The starting design was a 123-residue nanobody, modelled against an ABM domain-containing protein from a Chloroflexota bacterium. Nothing here was measured: every structure and every effect on binding is a prediction. Residues are numbered sequentially along each chain, not by an antibody scheme.

Target sequence: MTGRVTVFFEANPERRARLLELLRADAEGSPAEPGNVCFRVSQDIVDSDRFVICEDWESREALHEHFEQDYAKAVKAAFTDPQLITGFDTWFAGEGA

Starting nanobody: QVQLQESGGGLVQAGSSLRLACAATGSIYRINFMGWYRQAPGKQRGMVAIIWAFGFTDYADSVKGRFTISRDNAKNTVYLQMNSLKPEDTATYYCHAIATVTPGNPKASAYYWGQGTQVTVSS

The nanobody sat across a strand of the target and the helices beside it. From CDR1, R30 and N32 made polar contacts along target residues F88 to T90. From CDR2, W52, F54 and F56 laid their rings against the helical side, while D58 paired with the target's K76. CDR3 stretched over the sheet, with P106 on target residues F8 to E10 and Y111 near the target's P82 loop. This was the first working design, the one each variant had to beat.

Round 1 tried F56Q/P103G/S109D, and predicted affinity fell sharply. The variant could not be placed on the target with confidence, so only the old contacts offer clues. F56 had rested on the target's R60, L63, H64 and F67, a largely greasy surface that probably suits glutamine poorly. P103 had touched target W91, and S109 had hydrogen-bonded to the backbone of target F88. Any of these substitutions could have contributed.

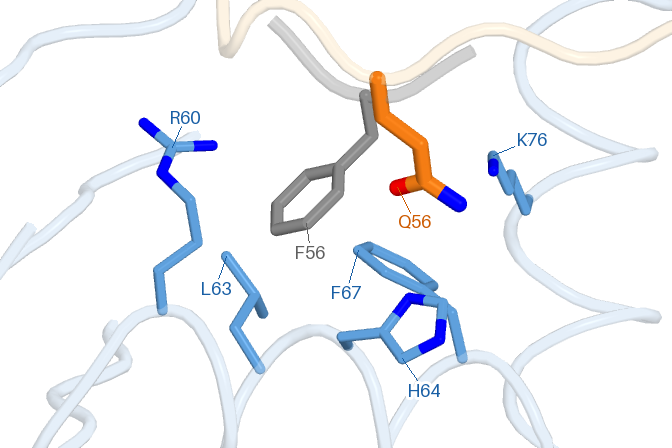
F56Q beside target R60, L63, H64, F67 and K76, with the old side chain gray, the new one orange and target residues blue. Each close-up shows one of several predicted models, with close polar atoms joined by dashes; the description keeps to bonds found in a majority of the models.

In round 2, R30S/K107L ranked worse. Both substitutions removed a salt bridge, R30's with target D89 and K107's with target E10. Serine still hydrogen-bonded to D89 but no longer reached the backbone of target T90, and leucine settled against the target's F8, F9 and R50. The new packing apparently did not repay the lost charge pairing.

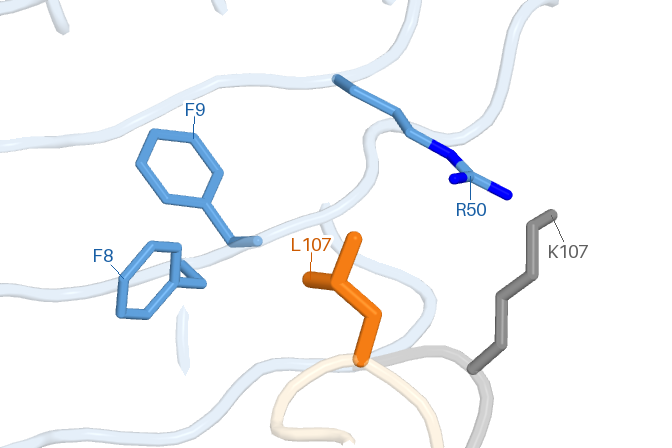
K107L with target F8, F9 and R50, the old binder laid onto the new pose.

Y29S/R30G/F56L, in round 3, brought a predicted loss. Position 29 made no lasting contact as either residue, but glycine gave up all of R30's interactions. L56 kept the target's F67 and picked up K76 while losing R60, L63 and H64, which suggests that leucine covers this helical patch less fully than a ring does.

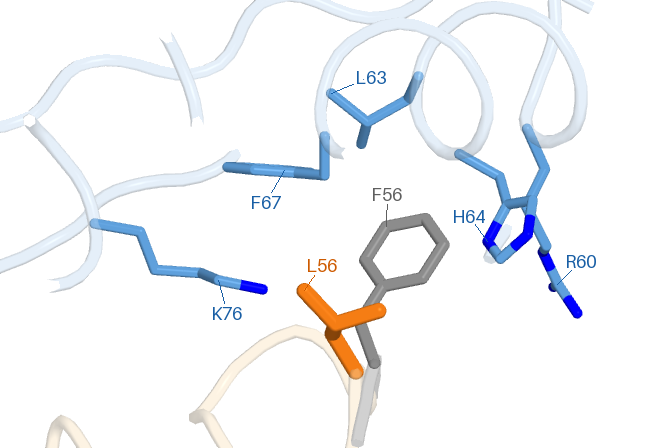
F56L among target R60, L63, H64, F67 and K76.

Round 4 combined Y29F/I50L/D58G and came out behind in the prediction. Position 29 stayed off the target, and the binder's position 50 only grazed target T80 before and after. The clearest change was at 58, where glycine erased the salt bridge to target K76, making it the likeliest source of the loss.

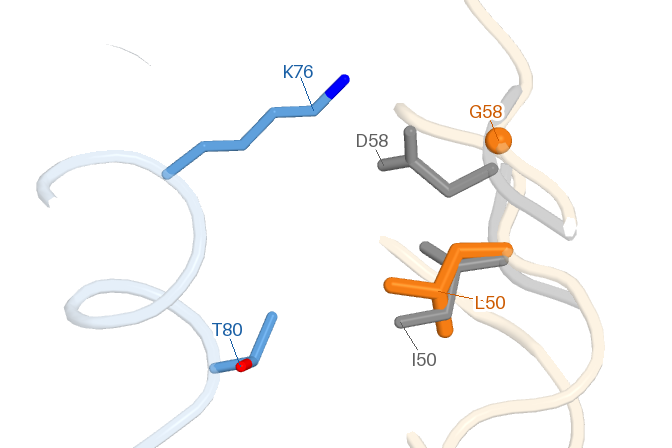
I50L and D58G near target K76 and T80.

With R30I/F54I/P103N in round 5, predicted affinity fell. Isoleucine at 30 merely brushed the target's D89 and T90, and the binder's N32 lost its hold on D89 too. I54 stayed on target V5 and F67, trading T90 for F92, while N103 let go of target W91. A new salt bridge between the binder's K107 and target D47 was evidently not enough.

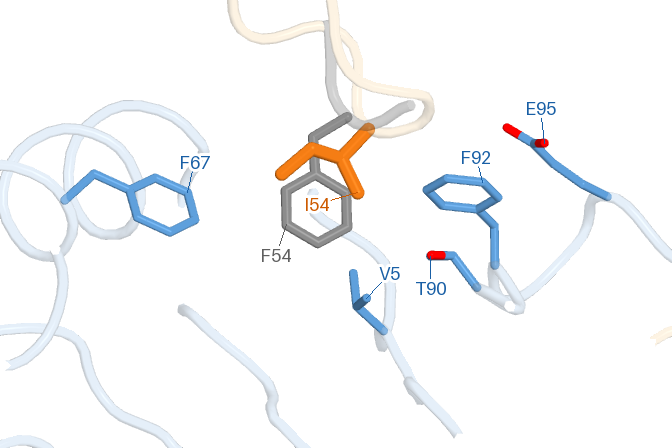
F54I with target V5, F67, T90, F92 and E95.

Round 6, W52L/G55W/S109F, was predicted to be very damaging. W52 had spanned the target's K76, F79 and T80, and the smaller leucine held none of them. W55 found target R60, L63 and F92, and F109 lay on target G87 and F88 in place of serine's hydrogen bond. CDR1 also lost hydrogen bonds to the strand, so the added bulk may have disturbed the fit.

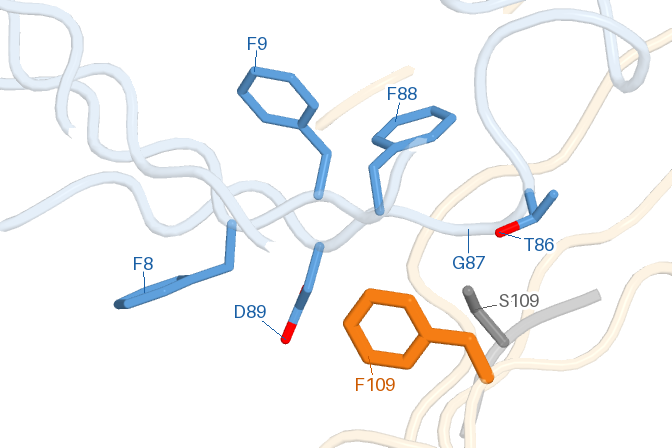
S109F beside target F8, F9 and T86 through D89.

Y29M/R30G/F33Y ranked far worse in round 7. M29 stayed clear of the target, and Y33 touched target T80 and F88 just as phenylalanine had. G30 again made no lasting contact, and the binder's N32 lost hydrogen bonds to target D89 and T90. Tyrosine's hydroxyl may be awkward in this spot, but the contacts do not show why the drop exceeded that of round 3.

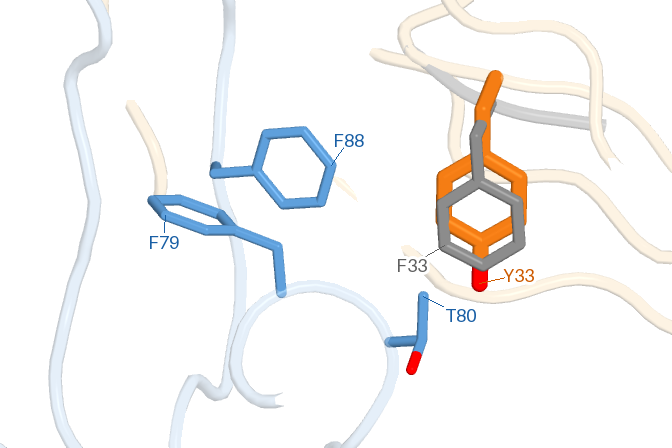
F33Y next to target F79, T80 and F88.

Round 8 made P106N/S109K/Y111V, for a large predicted loss. No reliable pose emerged. All three original residues had been engaged: P106 on the sheet, S109 at the backbone of target F88, and Y111 against target T80, P82 and T86, with hydrogen bonds to the backbone of F79 and I85. Valine has neither the reach nor the hydroxyl for that last job, though the blame cannot be divided.

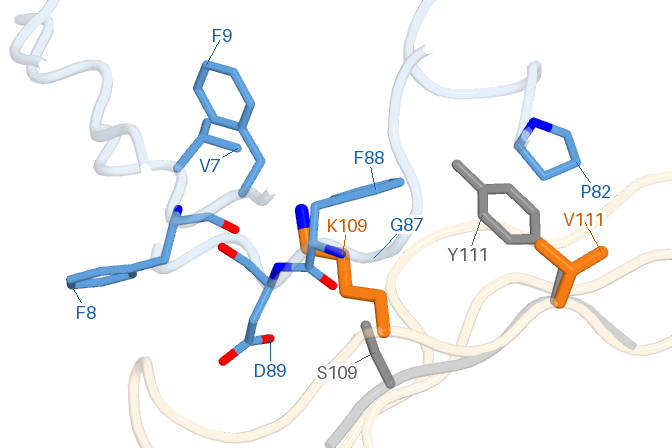
Y111V and S109K laid onto the earlier design's pose, with target V7, F8, F9, P82 and G87 through D89.

In round 9, G55E/P106L was predicted to be damaging. E55 only skimmed target R60, as glycine had, and formed no salt bridge. L106 kept the target's F8 and F9 but exchanged E10 and G87 for F88. Nearby, the binder's P103 left target W91 and G104 lost its backbone bond to target D89, hinting that proline helps shape the loop.

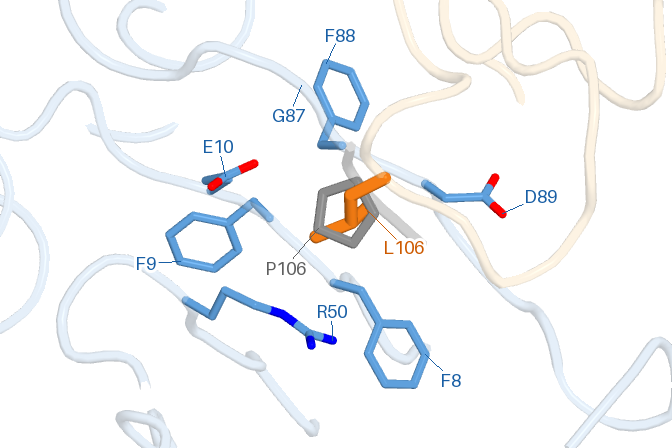
P106L with target F8, F9, E10, R50 and G87 through D89.

Predicted affinity dropped for F33I/F54G/D58N in round 10. I33 retained target F88 but not T80. G54 preserved the backbone hydrogen bond to target R60 while giving up the ring's packing on V5, F67 and T90. N58 reduced the salt bridge with target K76 to a neutral hydrogen bond. Each substitution gave something up, and none was tested alone.

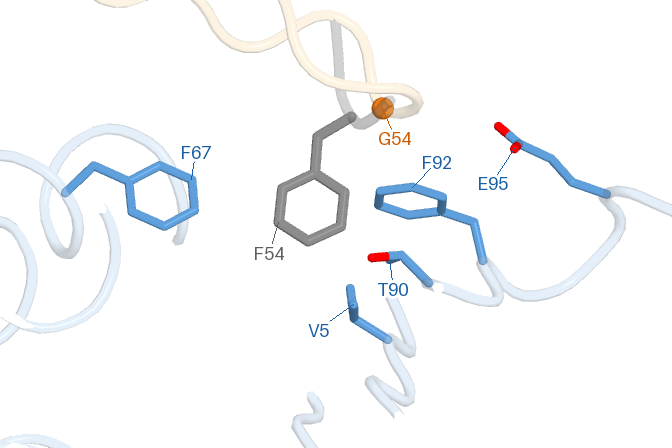
F54G near target V5, F67, T90, F92 and E95.

Round 11 paired P106F/S109M and came out far behind in the prediction. F106 touched target F8 and D89 but lost F9, E10 and G87. M109 lay against target G87 and F88, with no hydroxyl to bond to the backbone. The binder's N32 also came away from D89. Larger hydrophobic side chains at these positions seem to have cost the strand its polar partners.

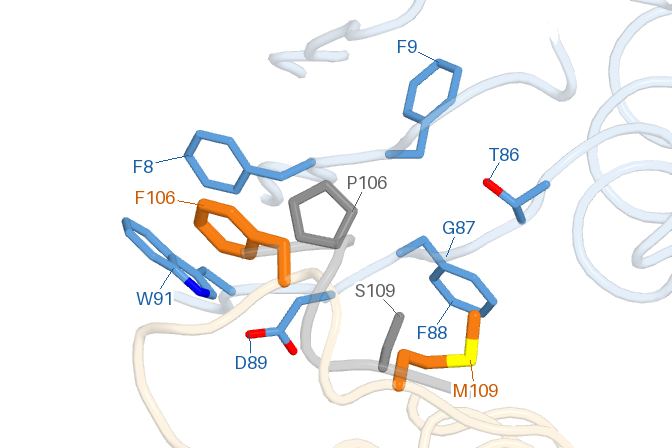
P106F and S109M with target F8, F9, T86 through D89, and W91.

For D58N/T100I/Y111D, in round 12, predicted affinity fell steeply. The model found no pose it could trust. The substitutions removed the charge facing target K76, altered the side chain resting on target D89, and replaced Y111's ring with a short acid. That acid would probably fare badly among backbone carbonyls and nonpolar groups.

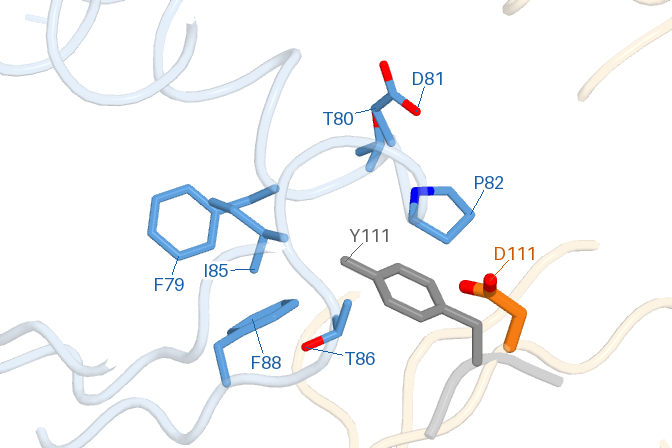
Y111D with target F79 through P82, I85, T86 and F88.

Round 13 tested R30Y/G104T, which ranked much worse. Y30 leaned on target T90 but could not replace the salt bridge to D89, and the binder's N32 lost its D89 contacts and its bond to the T90 backbone. T104 kept glycine's backbone bond to D89 and added nothing, so the visible damage centred on CDR1.

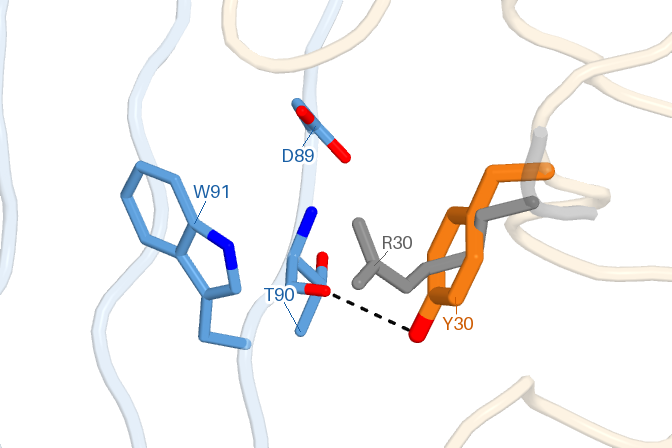
R30Y beside target D89, T90 and W91.

A large predicted loss followed G104L/P106Q in round 14. L104 reached target W91, which the binder's P103 no longer touched, but it lost the backbone bond to target D89. Of proline's partners on the target, Q106 retained only F8. A flexible polar side chain appears to be a poor stand-in for that compact ring.

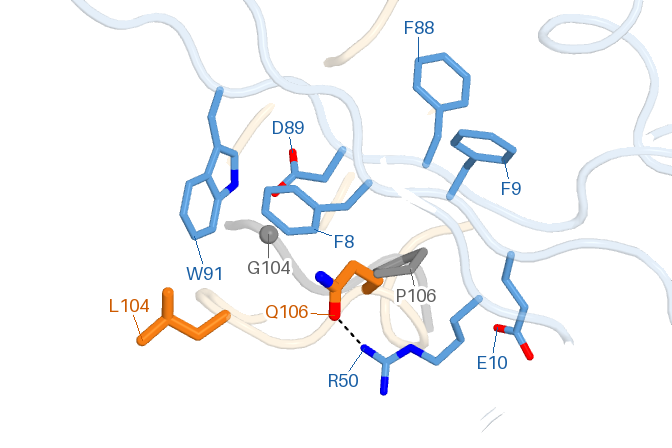
P106Q and G104L with target F8, F9, E10, R50, F88, D89 and W91.

Round 15 brought A53L/G104F, and predicted affinity rose. Alanine at 53 had made no lasting contact, whereas leucine reached target T90. F104 lay against the target's aromatic F8 and W91 and kept the backbone bond to D89, a combination that neither threonine nor leucine had managed. The binder's P103 left W91 and N32 lost its bond to the backbone of target F88, but the new packing apparently outweighed this. The two substitutions share the credit, and both entered the working design.

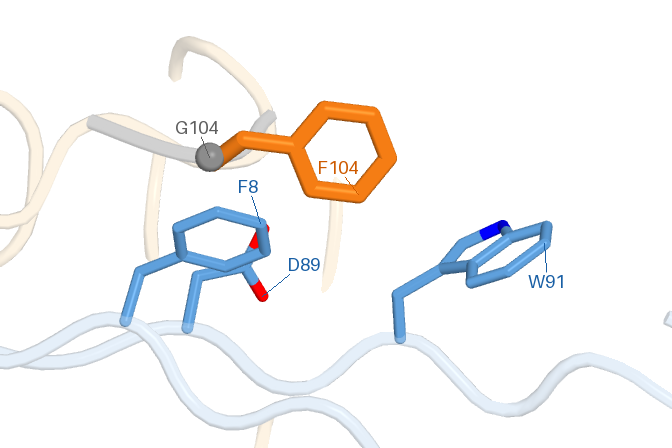
G104F with target F8, D89 and W91.

Built on that design, W52Q/I98M came out behind in the round 16 prediction. Q52 held target K76 but lost F79 and T80, and M98 kept target F88 but lost G87. The binder's Y111 also slipped off F79. As in round 6, a smaller residue at 52 seemed unable to cover the helix as tryptophan did.

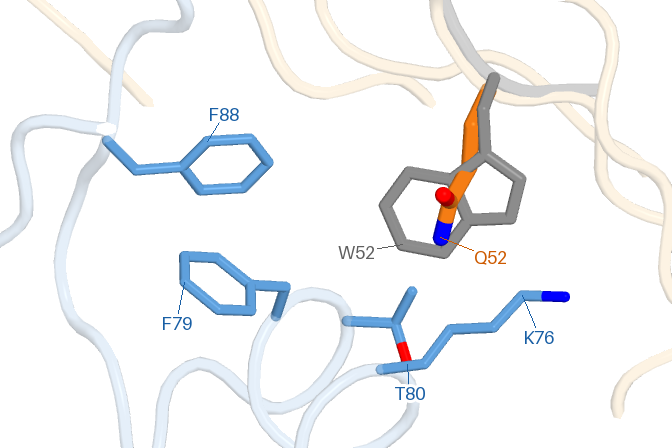
W52Q with target K76, F79, T80 and F88.

In round 17, F54G/I98N/A110G gave a predicted gain. Since round 15, F54 had contributed only its backbone bond to target R60, which glycine kept. The ring may have become dispensable once L53 occupied T90, unlike in round 10. N98 stayed on target F88, and position 110 remained out of contact. Elsewhere, the binder's Y29 met target A97, Y111 gained F88, and N32 regained its bond to the F88 backbone while losing the one to D89. The benefit may therefore have come from a subtle resettling. All three substitutions were carried into the working design.

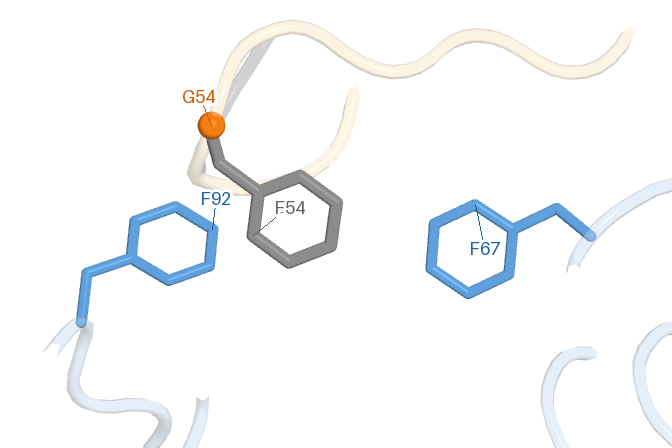
F54G near target F67 and F92.

R30M/N32S/F104D, in round 18, was predicted to be highly damaging. M30 lost the salt bridge to target D89, and S32 touched target F88 without making any of asparagine's hydrogen bonds to the strand. D104 kept the backbone bond to D89 and hydrogen-bonded to target W91, but it lost F8 and put a negative charge close to D89, where repulsion would be expected.

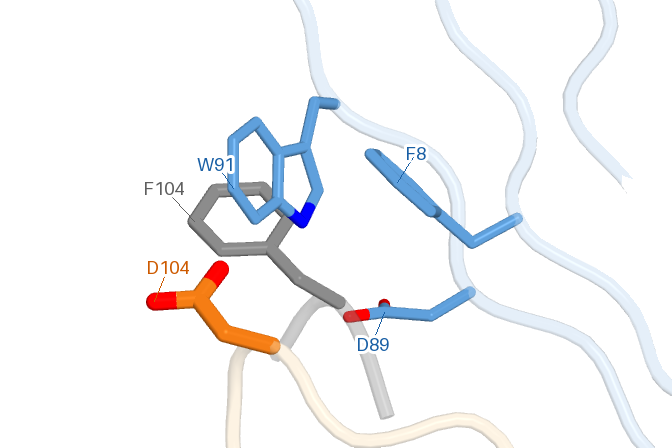
F104D with target F8, D89 and W91.

Round 19 tried D58Q/P106G, and it ranked far worse. Q58 hardly reached target K76, so the salt bridge was gone. P106 had been nestled against the target's F8, F9, E10, R50 and G87, and glycine held none of them, probably loosening the loop as well. The working design stayed as it was.

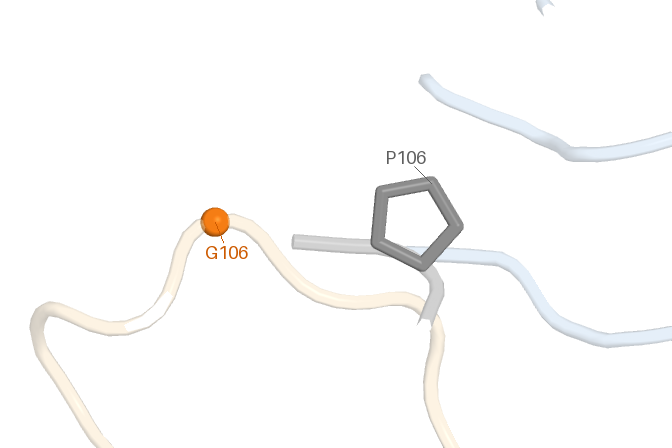
P106G with the old binder laid onto the new pose and no target residue close enough to draw.

The best design overall was the one from round 17, carrying A53L/F54G/I98N/G104F/A110G. It ranked far better than the start, and its interface was predicted with confidence.

Final nanobody: QVQLQESGGGLVQAGSSLRLACAATGSIYRINFMGWYRQAPGKQRGMVAIIWLGGFTDYADSVKGRFTISRDNAKNTVYLQMNSLKPEDTATYYCHANATVTPFNPKASGYYWGQGTQVTVSS

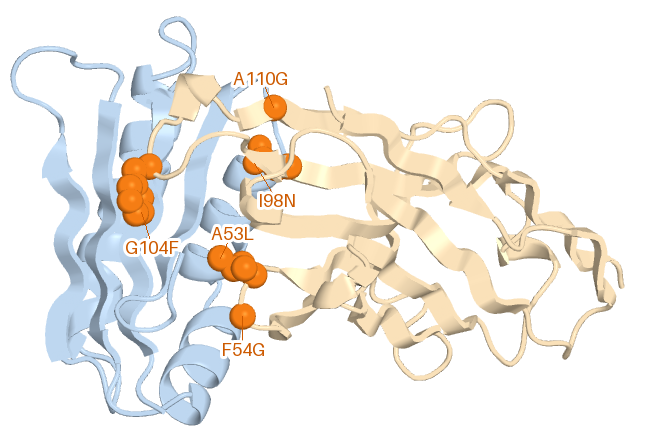
The whole final complex, with the target pale blue, the binder pale orange and side chains that differ from the start as orange spheres.

For this target, the predictions favor a binder that meets the F88 to T90 strand with precise polar groups: arginine at 30 for the target's D89, asparagine at 32 and serine at 109 for its backbone, and a backbone hydrogen bond from 104. They also favor complementary charges at the margins, with D58 facing target K76 and K107 facing target E10.

Around that polar centre, the favored side chains are mostly rings. The binder's F33, W52 and F56 cover target F88 and the helices, Y111 both packs and hydrogen-bonds near the P82 loop, and P106 fits compactly against the sheet. The predicted gains came with leucine at 53, on target T90 and F92, and phenylalanine at 104, on target F8 and W91. In that setting, glycine at 54 and 110 and asparagine at 98 were accommodated.

The predictions argue against removing the salt bridges, shrinking the rings at 52, 56 or 111, replacing P106, putting bulk at 109, or bringing an acid close to target D89. Since every round changed several residues at once, these preferences are inferred from combinations, and they are firmest where the same pattern recurred.